Substitutions in a nanobody against a zinc/iron-chelating domain-containing protein

The starting design was a 115-residue nanobody modelled on a zinc/iron-chelating domain-containing protein. All structures were computed, and every statement about binding rests on a predicted assessment of the interface, not on measurement. Residues are numbered sequentially along each chain, without an antibody scheme.

Target: MPRNTQRPWYHEGLRFECTQCGACCSGDPGYVWVEQNEIDAMADAMNLSVDEFESQFVRRVGAQKSLREYPDGDCILLDPQQRTCLVYQARPIQCRTWPFWDSTIETEKAWRETCQECPGAGKGKLYTFDEIEVQRKQKRV

Starting design: QVQLQESGGGLVQAGGSLRLSCAASGSKGRIITMTWYRQAPGKQREWVATMNILGLTHYASSVEGRFTLSRDNAKNTVYLQMNSLKPEDTAVYYCNLYIGSTNYWGQGTQVTVSS

Predicted structure:
């Protein structure tokens, strides 16, 4: 079948720089999907056994696993005072690809909403279309 | 065998203070996470506060600024300092400790705040 040759609205790139503000780690309830290799890496970063890490910070959702949240919606790994991720360098791919998710860049409106929540979205380094696509395709969010 | 002993509950007038203790005995593992919950008659159990392995504390909005978690690793004991108590704080308070990968619960201590 012929493919649509129209370029996505973000074809000239988007700007982003993580300020570690913690906004993406809080708010509406959701899932941070994690694979076993990601669980292992986070446990290592915190100097915990995998069993200790999983029991404290991971919940099973059907056949999949997600990070837990505090009852107020904050991610279990968010520093409650500094509002930064305790395992920033070992973040799951879902968190590493923010803000370049299917859901956040689908439309200009979605991107504008993302910029309202994340102070680094729309600022900083210019990510080219190709760079955005590499990020977006790693995890469908 | 790990056993948790909660203490420090009681009757107090509104505006008063209490300090709850949760002492773990028989444990050779480190405390990874400590959490307090409370349950008032006829209500669901409510999260109060958590301290993680790094000593970082997170509080329910209803108690933030009034309650403070602390720990004494030498005594294997955790504390919940409760100040400016309100009648709405009346509940059975439960200590929950993760030691290693295992979850332990205390039997609860009653806190009653009179107007």
């Amino acid at each position: 079948m012929p493919r649509n040759t129209q370029r996505p609205w973000y074809h000239e790139g988007l700007r982003f720089e993580c300020t570690q503000c913690g906004a993406c780690c809080s708010g509406d309830p959701g899932y941070v999907w994690v694979e076993q290799n990601e669980i292992d890496a986070m446990a290592d970063a915190m100097n915990l056994s995998v069993d200790e890490f999983e029991s404290q910070f991971v919940r099973r959702v059907g056949a999949q696993k997600s990070l837990r949240e505090y009852p107020d919606g904050d991610c279990i790994l968010l520093d409650p005072q500094q509002r930064t991720c305790l395992v920033y360098q070992a973040r799951p791919i879902q968190c590493r690809t923010w803000p370049f998710w299917d859901s956040t860049i689908e439309t200009e409106k979605a991107w504008r909403e993302t910029c309202q929540e994340c102070p680094g979205a729309g600022k900083g380094k210019l990510y080219t279309f190709d760079e955005i696509e590499v990020q977006r395709k790693q995890k469908r969010v | 065998q790990v056993q948790l002993q909660e203490s420090g509950g009681g009757l107090v007038q509104a505006g008063g203070s209490l300090r709850l203790s949760c002492a773990a005995s028989g444990s050779k593992g480190r405390i990874i996470t400590m959490t307090w919950y409370r349950q008032a008659p006829g209500k669901q159990r409510e999260w109060v506060a958590t301290m993680n392995i790094l000593g970082l504390t997170h509080y329910a909005s209803s108690v933030e600024g009034r309650f403070t978690l602390s720990r004494d690793n030498a005594k294997n004991t955790v504390y919940l300092q409760m100040n400016s108590l309100k009648p709405e704080d009346t509940a059975v308070y439960y200590c929950n400790l993760y030691i290693g990968s295992t979850n332990y619960w205390g039997q609860g201590t009653q806190v009653t705040v009179s107007s």

The binder's CDR1 and CDR3 lay against a helical stretch of the target, including Asp51, Glu52, Ser55 and Gln56. CDR2 and framework residue Trp47 met target loops running from Tyr70 to Pro80. Each mutant of the binder was compared with the reference, the best design up to that point.

Mutant 1. Thr33→Ile in CDR1 was paired with His58→Glu in CDR2. Thr33 had hydrogen-bonded to target Gln56, while His58 lay against target Tyr70, Asp72, Asp74 and Pro80 and hydrogen-bonded to Asp72. Predicted affinity fell sharply, and no reliable complex emerged. A glutamate facing two aspartates would probably be repelled, although this pair could not separate the two substitutions.

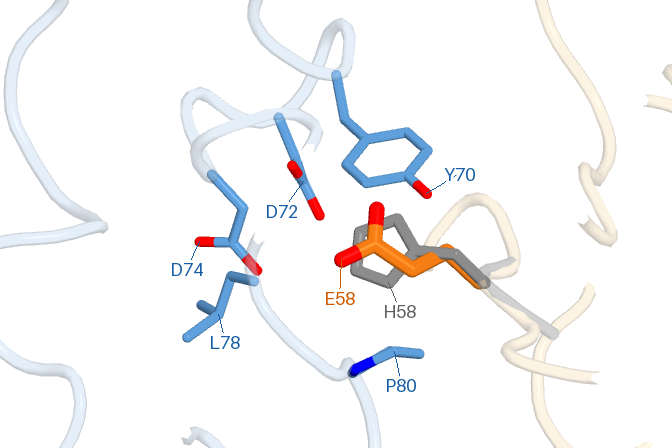
His58→Glu overlaid on the reference pose, with the old side chain gray, the new one orange and target Tyr70, Asp72, Asp74 and Pro80 blue. In every panel, a dashed line is a polar contact in that particular model; the discussion ignores those that don't recur across predictions.

Mutant 2. Leu56→Phe in CDR2 and Tyr98→Phe in CDR3 replaced residues resting on target Asp79 and Pro80, and on target Ser55 and Gln56, respectively. Predicted affinity fell. The binder's placement became uncertain, leaving it open whether the bulkier ring at 56 or the missing hydroxyl at 98 mattered more.

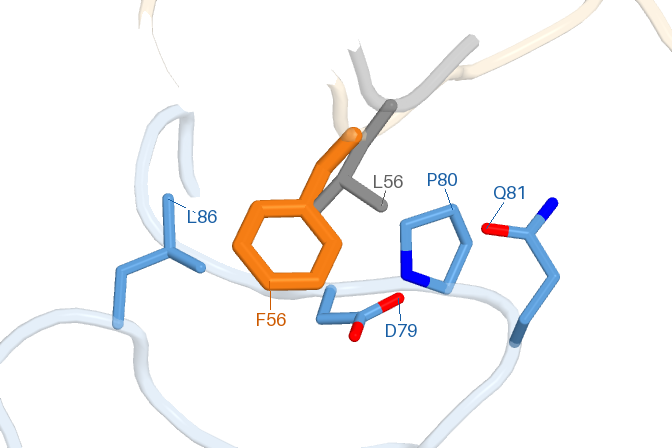
Leu56→Phe beside target Asp79, Pro80, Gln81 and Leu86.

Mutant 3. Gly29→Gln changed a CDR1 residue with no steady contact, and His58→Lys changed the one beside target Asp72 and Asp74. Predicted affinity rose greatly, and this mutant became the reference. Lys58 formed salt bridges with both aspartates and still packed against target Tyr70 and Pro80, despite the like charge of target Arg83 nearby. Gln29 only grazed target Ser55, and binder Tyr98 shifted its packing to target Arg68. Charge pairing was the likeliest explanation, though neither substitution was tested alone.

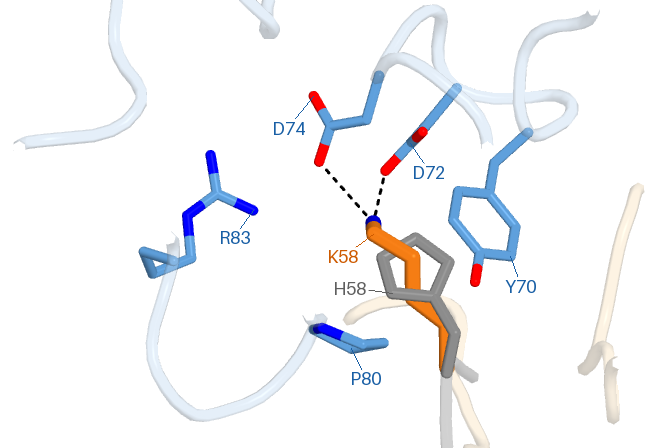
His58→Lys among target Tyr70, Asp72, Asp74, Pro80 and Arg83.

Mutant 4. Leu56→Val and Lys58→Pro altered two CDR2 residues, the leucine now touching target Pro80 and Leu86 and the lysine bridging the target aspartates. A large fall in predicted affinity followed, with no dependable pose. Proline removed the charge and may have distorted the backbone, while valine may have been too short for the nonpolar contact.

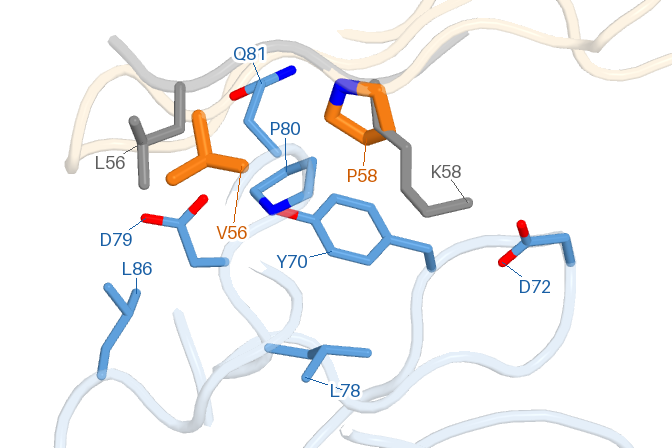
Lys58→Pro and Leu56→Val overlaid on the reference pose near target Tyr70, Asp72, Pro80 and Leu86.

Mutant 5. The same two residues, with the same contacts, were changed by Leu56→Glu and Lys58→Glu. Predicted affinity fell steeply, and the binder could not be placed with confidence. Two new carboxylates were probably ill suited to loops already bearing target Asp72, Asp74 and Asp79.

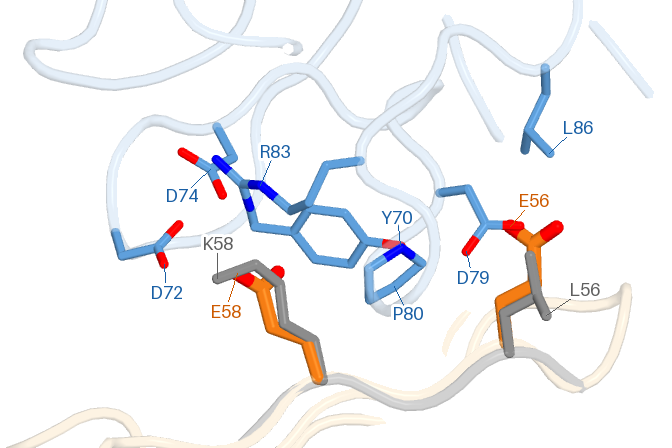
Lys58→Glu and Leu56→Glu overlaid on the reference pose near target Asp72, Asp74, Asp79 and Leu86.

Mutant 6. Lys58→Tyr replaced the salt-bridging lysine, and Gly100→Ser replaced a CDR3 glycine whose backbone hydrogen-bonded to that of target Ser55. The result was a much lower predicted affinity and an unresolved pose. Tyrosine could not supply the positive charge, and a side chain at 100 may have hindered the close backbone approach.

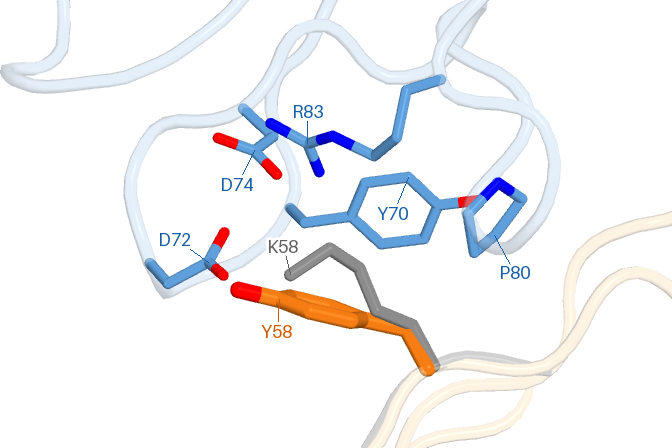
Lys58→Tyr overlaid on the reference pose beside target Tyr70, Asp72, Asp74 and Pro80.

Mutant 7. Thr33→Ile was made alone, at a residue hydrogen-bonded to target Gln56 through both side chain and backbone. Predicted affinity rose, and the substitution was carried forward. Ile33 packed against target Phe57 and Ile76, and binder Gln29 gained hydrogen bonds to target Asp51 and Ser55, although a few contacts elsewhere lapsed. Covering two hydrophobic residues apparently outweighed the lost hydroxyl. In hindsight, this pointed to Glu58 as the liability in mutant 1.

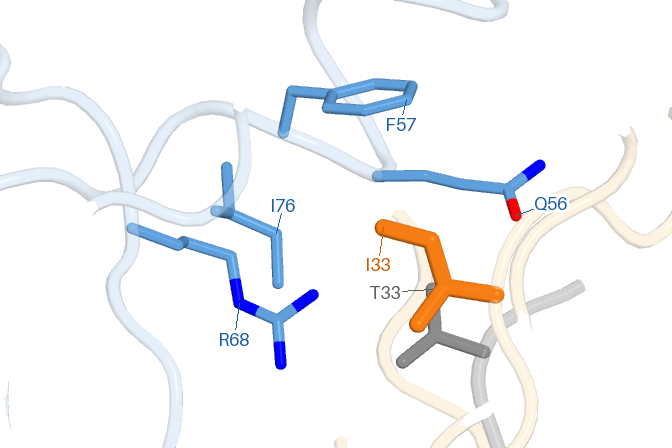
Thr33→Ile beside target Gln56, Phe57, Arg68 and Ile76.

Mutant 8. Thr102→Asp changed a CDR3 residue that had no lasting contact with the target. Predicted affinity fell. Asp102 made none either. Binder Leu56 lost its contact with target Asp79 and binder Ile99 with target Gln56, while binder Leu54 gained one with target Met46. These indirect shifts did not clearly explain the result.

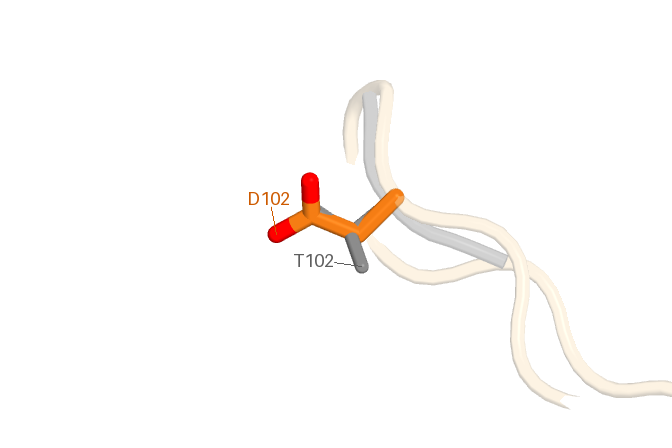
Thr102→Asp, with no target residue close enough to be drawn.

Mutant 9. Gly55→Asp, at a CDR2 position without steady contact, was combined with Tyr98→Phe, whose tyrosine lay on target Arg68. Predicted affinity dropped far below that of the reference. Asp55 stayed clear of the target and Phe98 still met Arg68. Binder Gln29 lost its hydrogen bonds to target Asp51 and Ser55, while binder Asn52 gained one to target Tyr70. The interface seemed to have shifted, for reasons the contacts did not reveal.

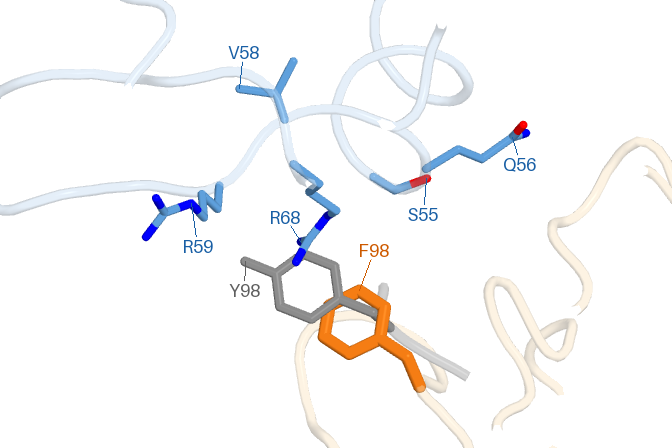
Tyr98→Phe near target Ser55, Gln56 and Arg68.

Mutant 10. Gln29→Thr shortened a residue that hydrogen-bonded to target Asp51, Ser55 and Gln56 and packed on target Glu52. Predicted affinity was essentially unchanged, and Gln29 was retained. Thr29 kept only the Glu52 contact, suggesting that those hydrogen bonds contributed little, perhaps because water could satisfy the same groups.

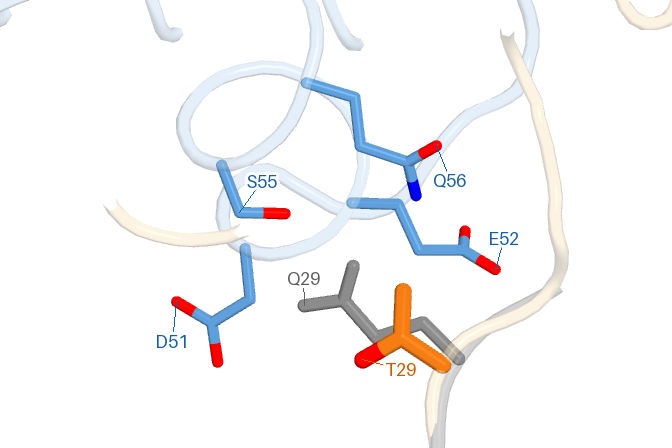
Gln29→Thr beside target Asp51, Glu52, Ser55 and Gln56.

Mutant 11. Leu56→Glu was made alone, where the leucine lay against target Asp79, Pro80 and Leu86. This caused a large fall in predicted affinity, and no trustworthy pose remained. The likely reason was a charge placed on a largely nonpolar patch, next to an aspartate of the same sign.

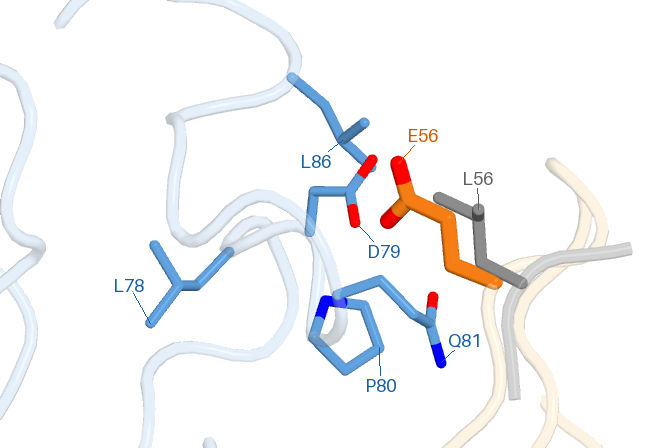
Leu56→Glu overlaid on the reference pose near target Asp79, Pro80 and Leu86.

Mutant 12. Tyr98→Phe, at the contact with target Arg68, was joined by Thr102→Asp, which lay off the interface. Predicted affinity fell heavily. Phe98 only brushed Arg68, Asp102 made no steady contact, and binder Gln29 again lost its bonds to target Asp51 and Ser55. The fall exceeded that with Asp102 alone, implicating the missing tyrosine hydroxyl.

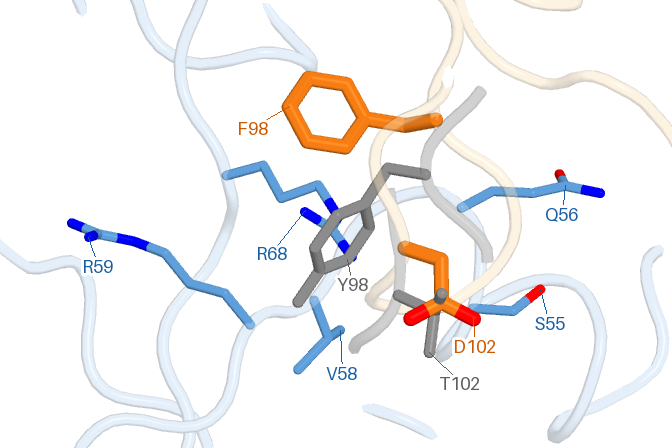
Tyr98→Phe and Thr102→Asp, with target Ser55, Gln56 and Arg68.

Mutant 13. Gln29→Asn shortened the residue bonded to the target helix, and Thr50→Lys replaced a CDR2 residue packed on target Tyr70. Predicted affinity was far lower, with no convincing placement of the binder. Since position 29 had tolerated threonine, the long, charged lysine against Tyr70 was the more probable cause, though it was not isolated.

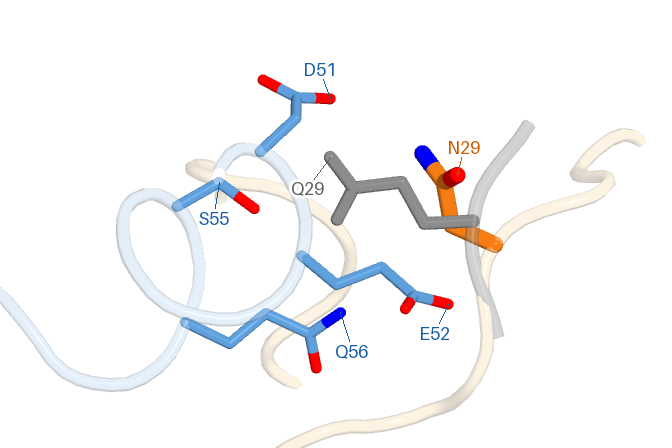
Gln29→Asn overlaid on the reference pose beside target Asp51, Glu52, Ser55 and Gln56.

Mutant 14. Arg30→Tyr replaced a CDR1 residue with a salt bridge to target Glu52 and a backbone hydrogen bond to target Gln56. Leu56→Arg replaced the leucine on target Asp79, Pro80 and Leu86. Predicted affinity fell. Tyr30 made no steady contact, while Arg56 formed a salt bridge with Asp79 and kept Pro80 but lost Leu86. The new ion pair apparently did not repay the combined losses.

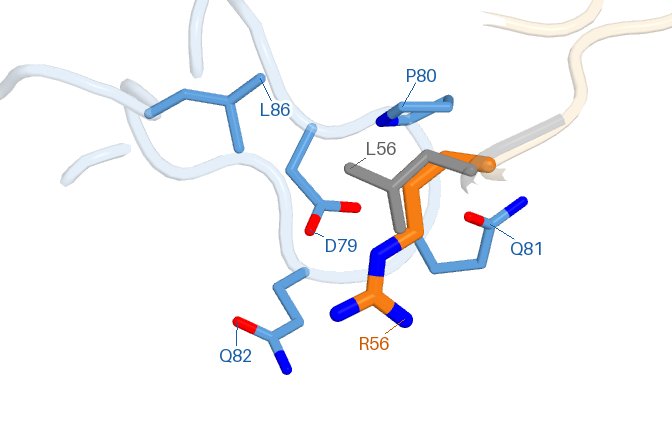
Leu56→Arg near target Asp79, Pro80 and Leu86.

Mutant 15. Two CDR3 substitutions were combined: Tyr98→Phe, at the contact with target Arg68, and Ser101→Trp, where the serine scarcely reached target Ser55. Predicted affinity fell markedly. Trp101 spread across target Glu54, Ser55, Val58, Arg59 and Arg68, and Phe98 stayed on Arg68, but binder Gln29 lost its bonds to target Asp51 and Ser55. That pattern had also accompanied Phe98 in mutants 9 and 12, so the tryptophan could not be judged separately.

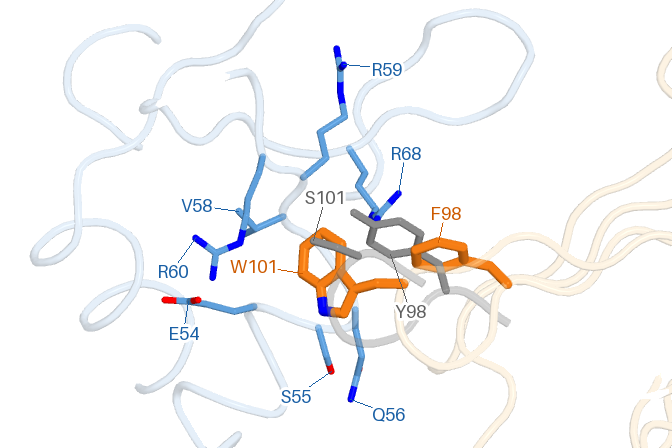
Ser101→Trp and Tyr98→Phe near target Glu54, Ser55, Val58, Arg59 and Arg68.

Mutant 16. Gly55→Asp and Thr102→Asp were made together, at two positions lacking steady target contacts. Predicted affinity rose, making this the reference. Neither aspartate engaged the target. However, binder Asn52 gained hydrogen bonds to target Tyr70 and the backbone of Ile76, and binder Ile53 reached target Met46, while binder Ile32 left target Glu52. Because Asp102 alone had been unfavorable, Asp55 may have helped by reshaping CDR2, either itself or in combination. This also cast suspicion on Phe98 in mutant 9.

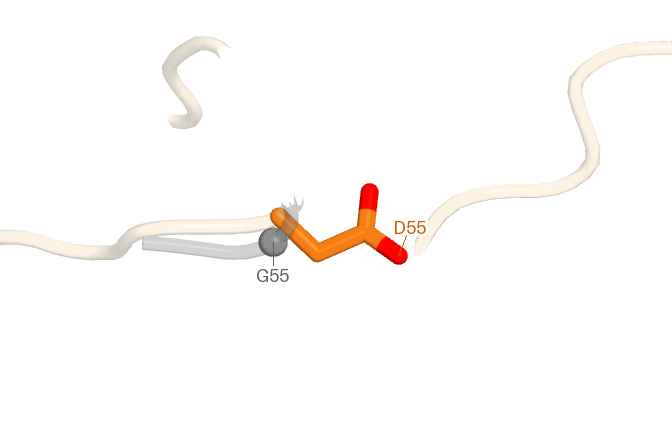
Gly55→Asp, with no target residue near enough to be drawn.

Mutant 17. Thr35→Asn changed a CDR1 residue that just reached target Pro71. Predicted affinity held about level, and the reference was kept. Asn35 had no steady contact, suggesting that this marginal one mattered little.

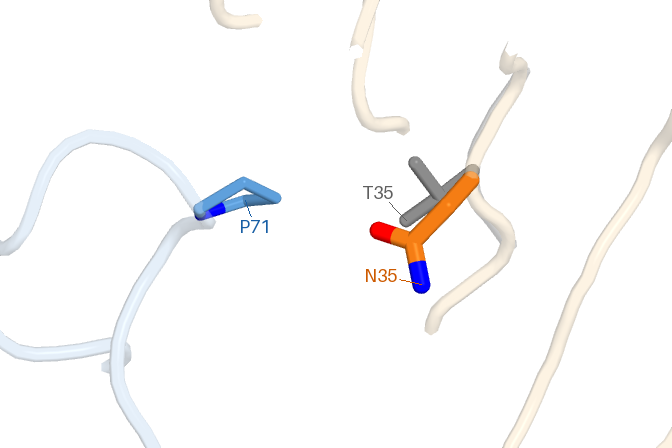
Thr35→Asn beside target Pro71.

The best design was mutant 16, carrying Gly29→Gln, Thr33→Ile, Gly55→Asp, His58→Lys and Thr102→Asp. Its interface was modelled with confidence, and its predicted affinity was far above that of the starting design.

Final design: QVQLQESGGGLVQAGGSLRLSCAASGSKQRIIIMTWYRQAPGKQREWVATMNILDLTKYASSVEGRFTLSRDNAKNTVYLQMNSLKPEDTAVYYCNLYIGSDNYWGQGTQVTVSS

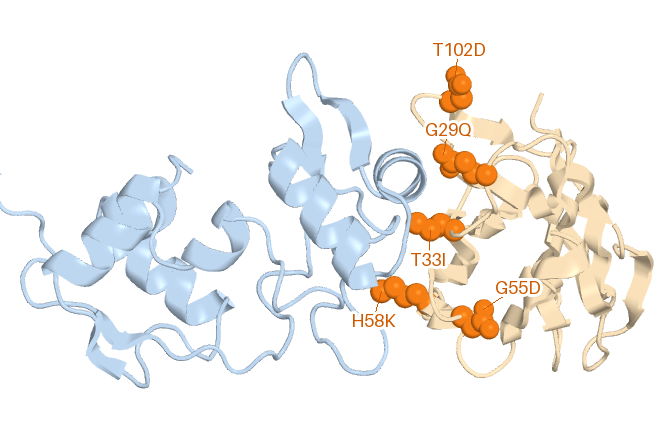
The final complex, with the target pale blue, the binder pale orange and the side chains that differ from the start as orange spheres.

Overall, the predictions favored a positive charge at binder position 58, facing target Asp72 and Asp74, and hydrophobic side chains at 33, against target Phe57 and Ile76, and at 56, where leucine met target Pro80 and Leu86. They also supported keeping Tyr98 on target Arg68 and, less directly, Arg30 by target Glu52, Thr50 on target Tyr70 and Gly100 against the target backbone. Positions 29 and 35 each tolerated another small polar residue, and aspartates at 55 and 102 were favorable only when paired. The predictions argued against acidic side chains facing the target's aspartate-bearing loops, and against phenylalanine at 98, which was never tested alone but lowered predicted affinity in every combination tried.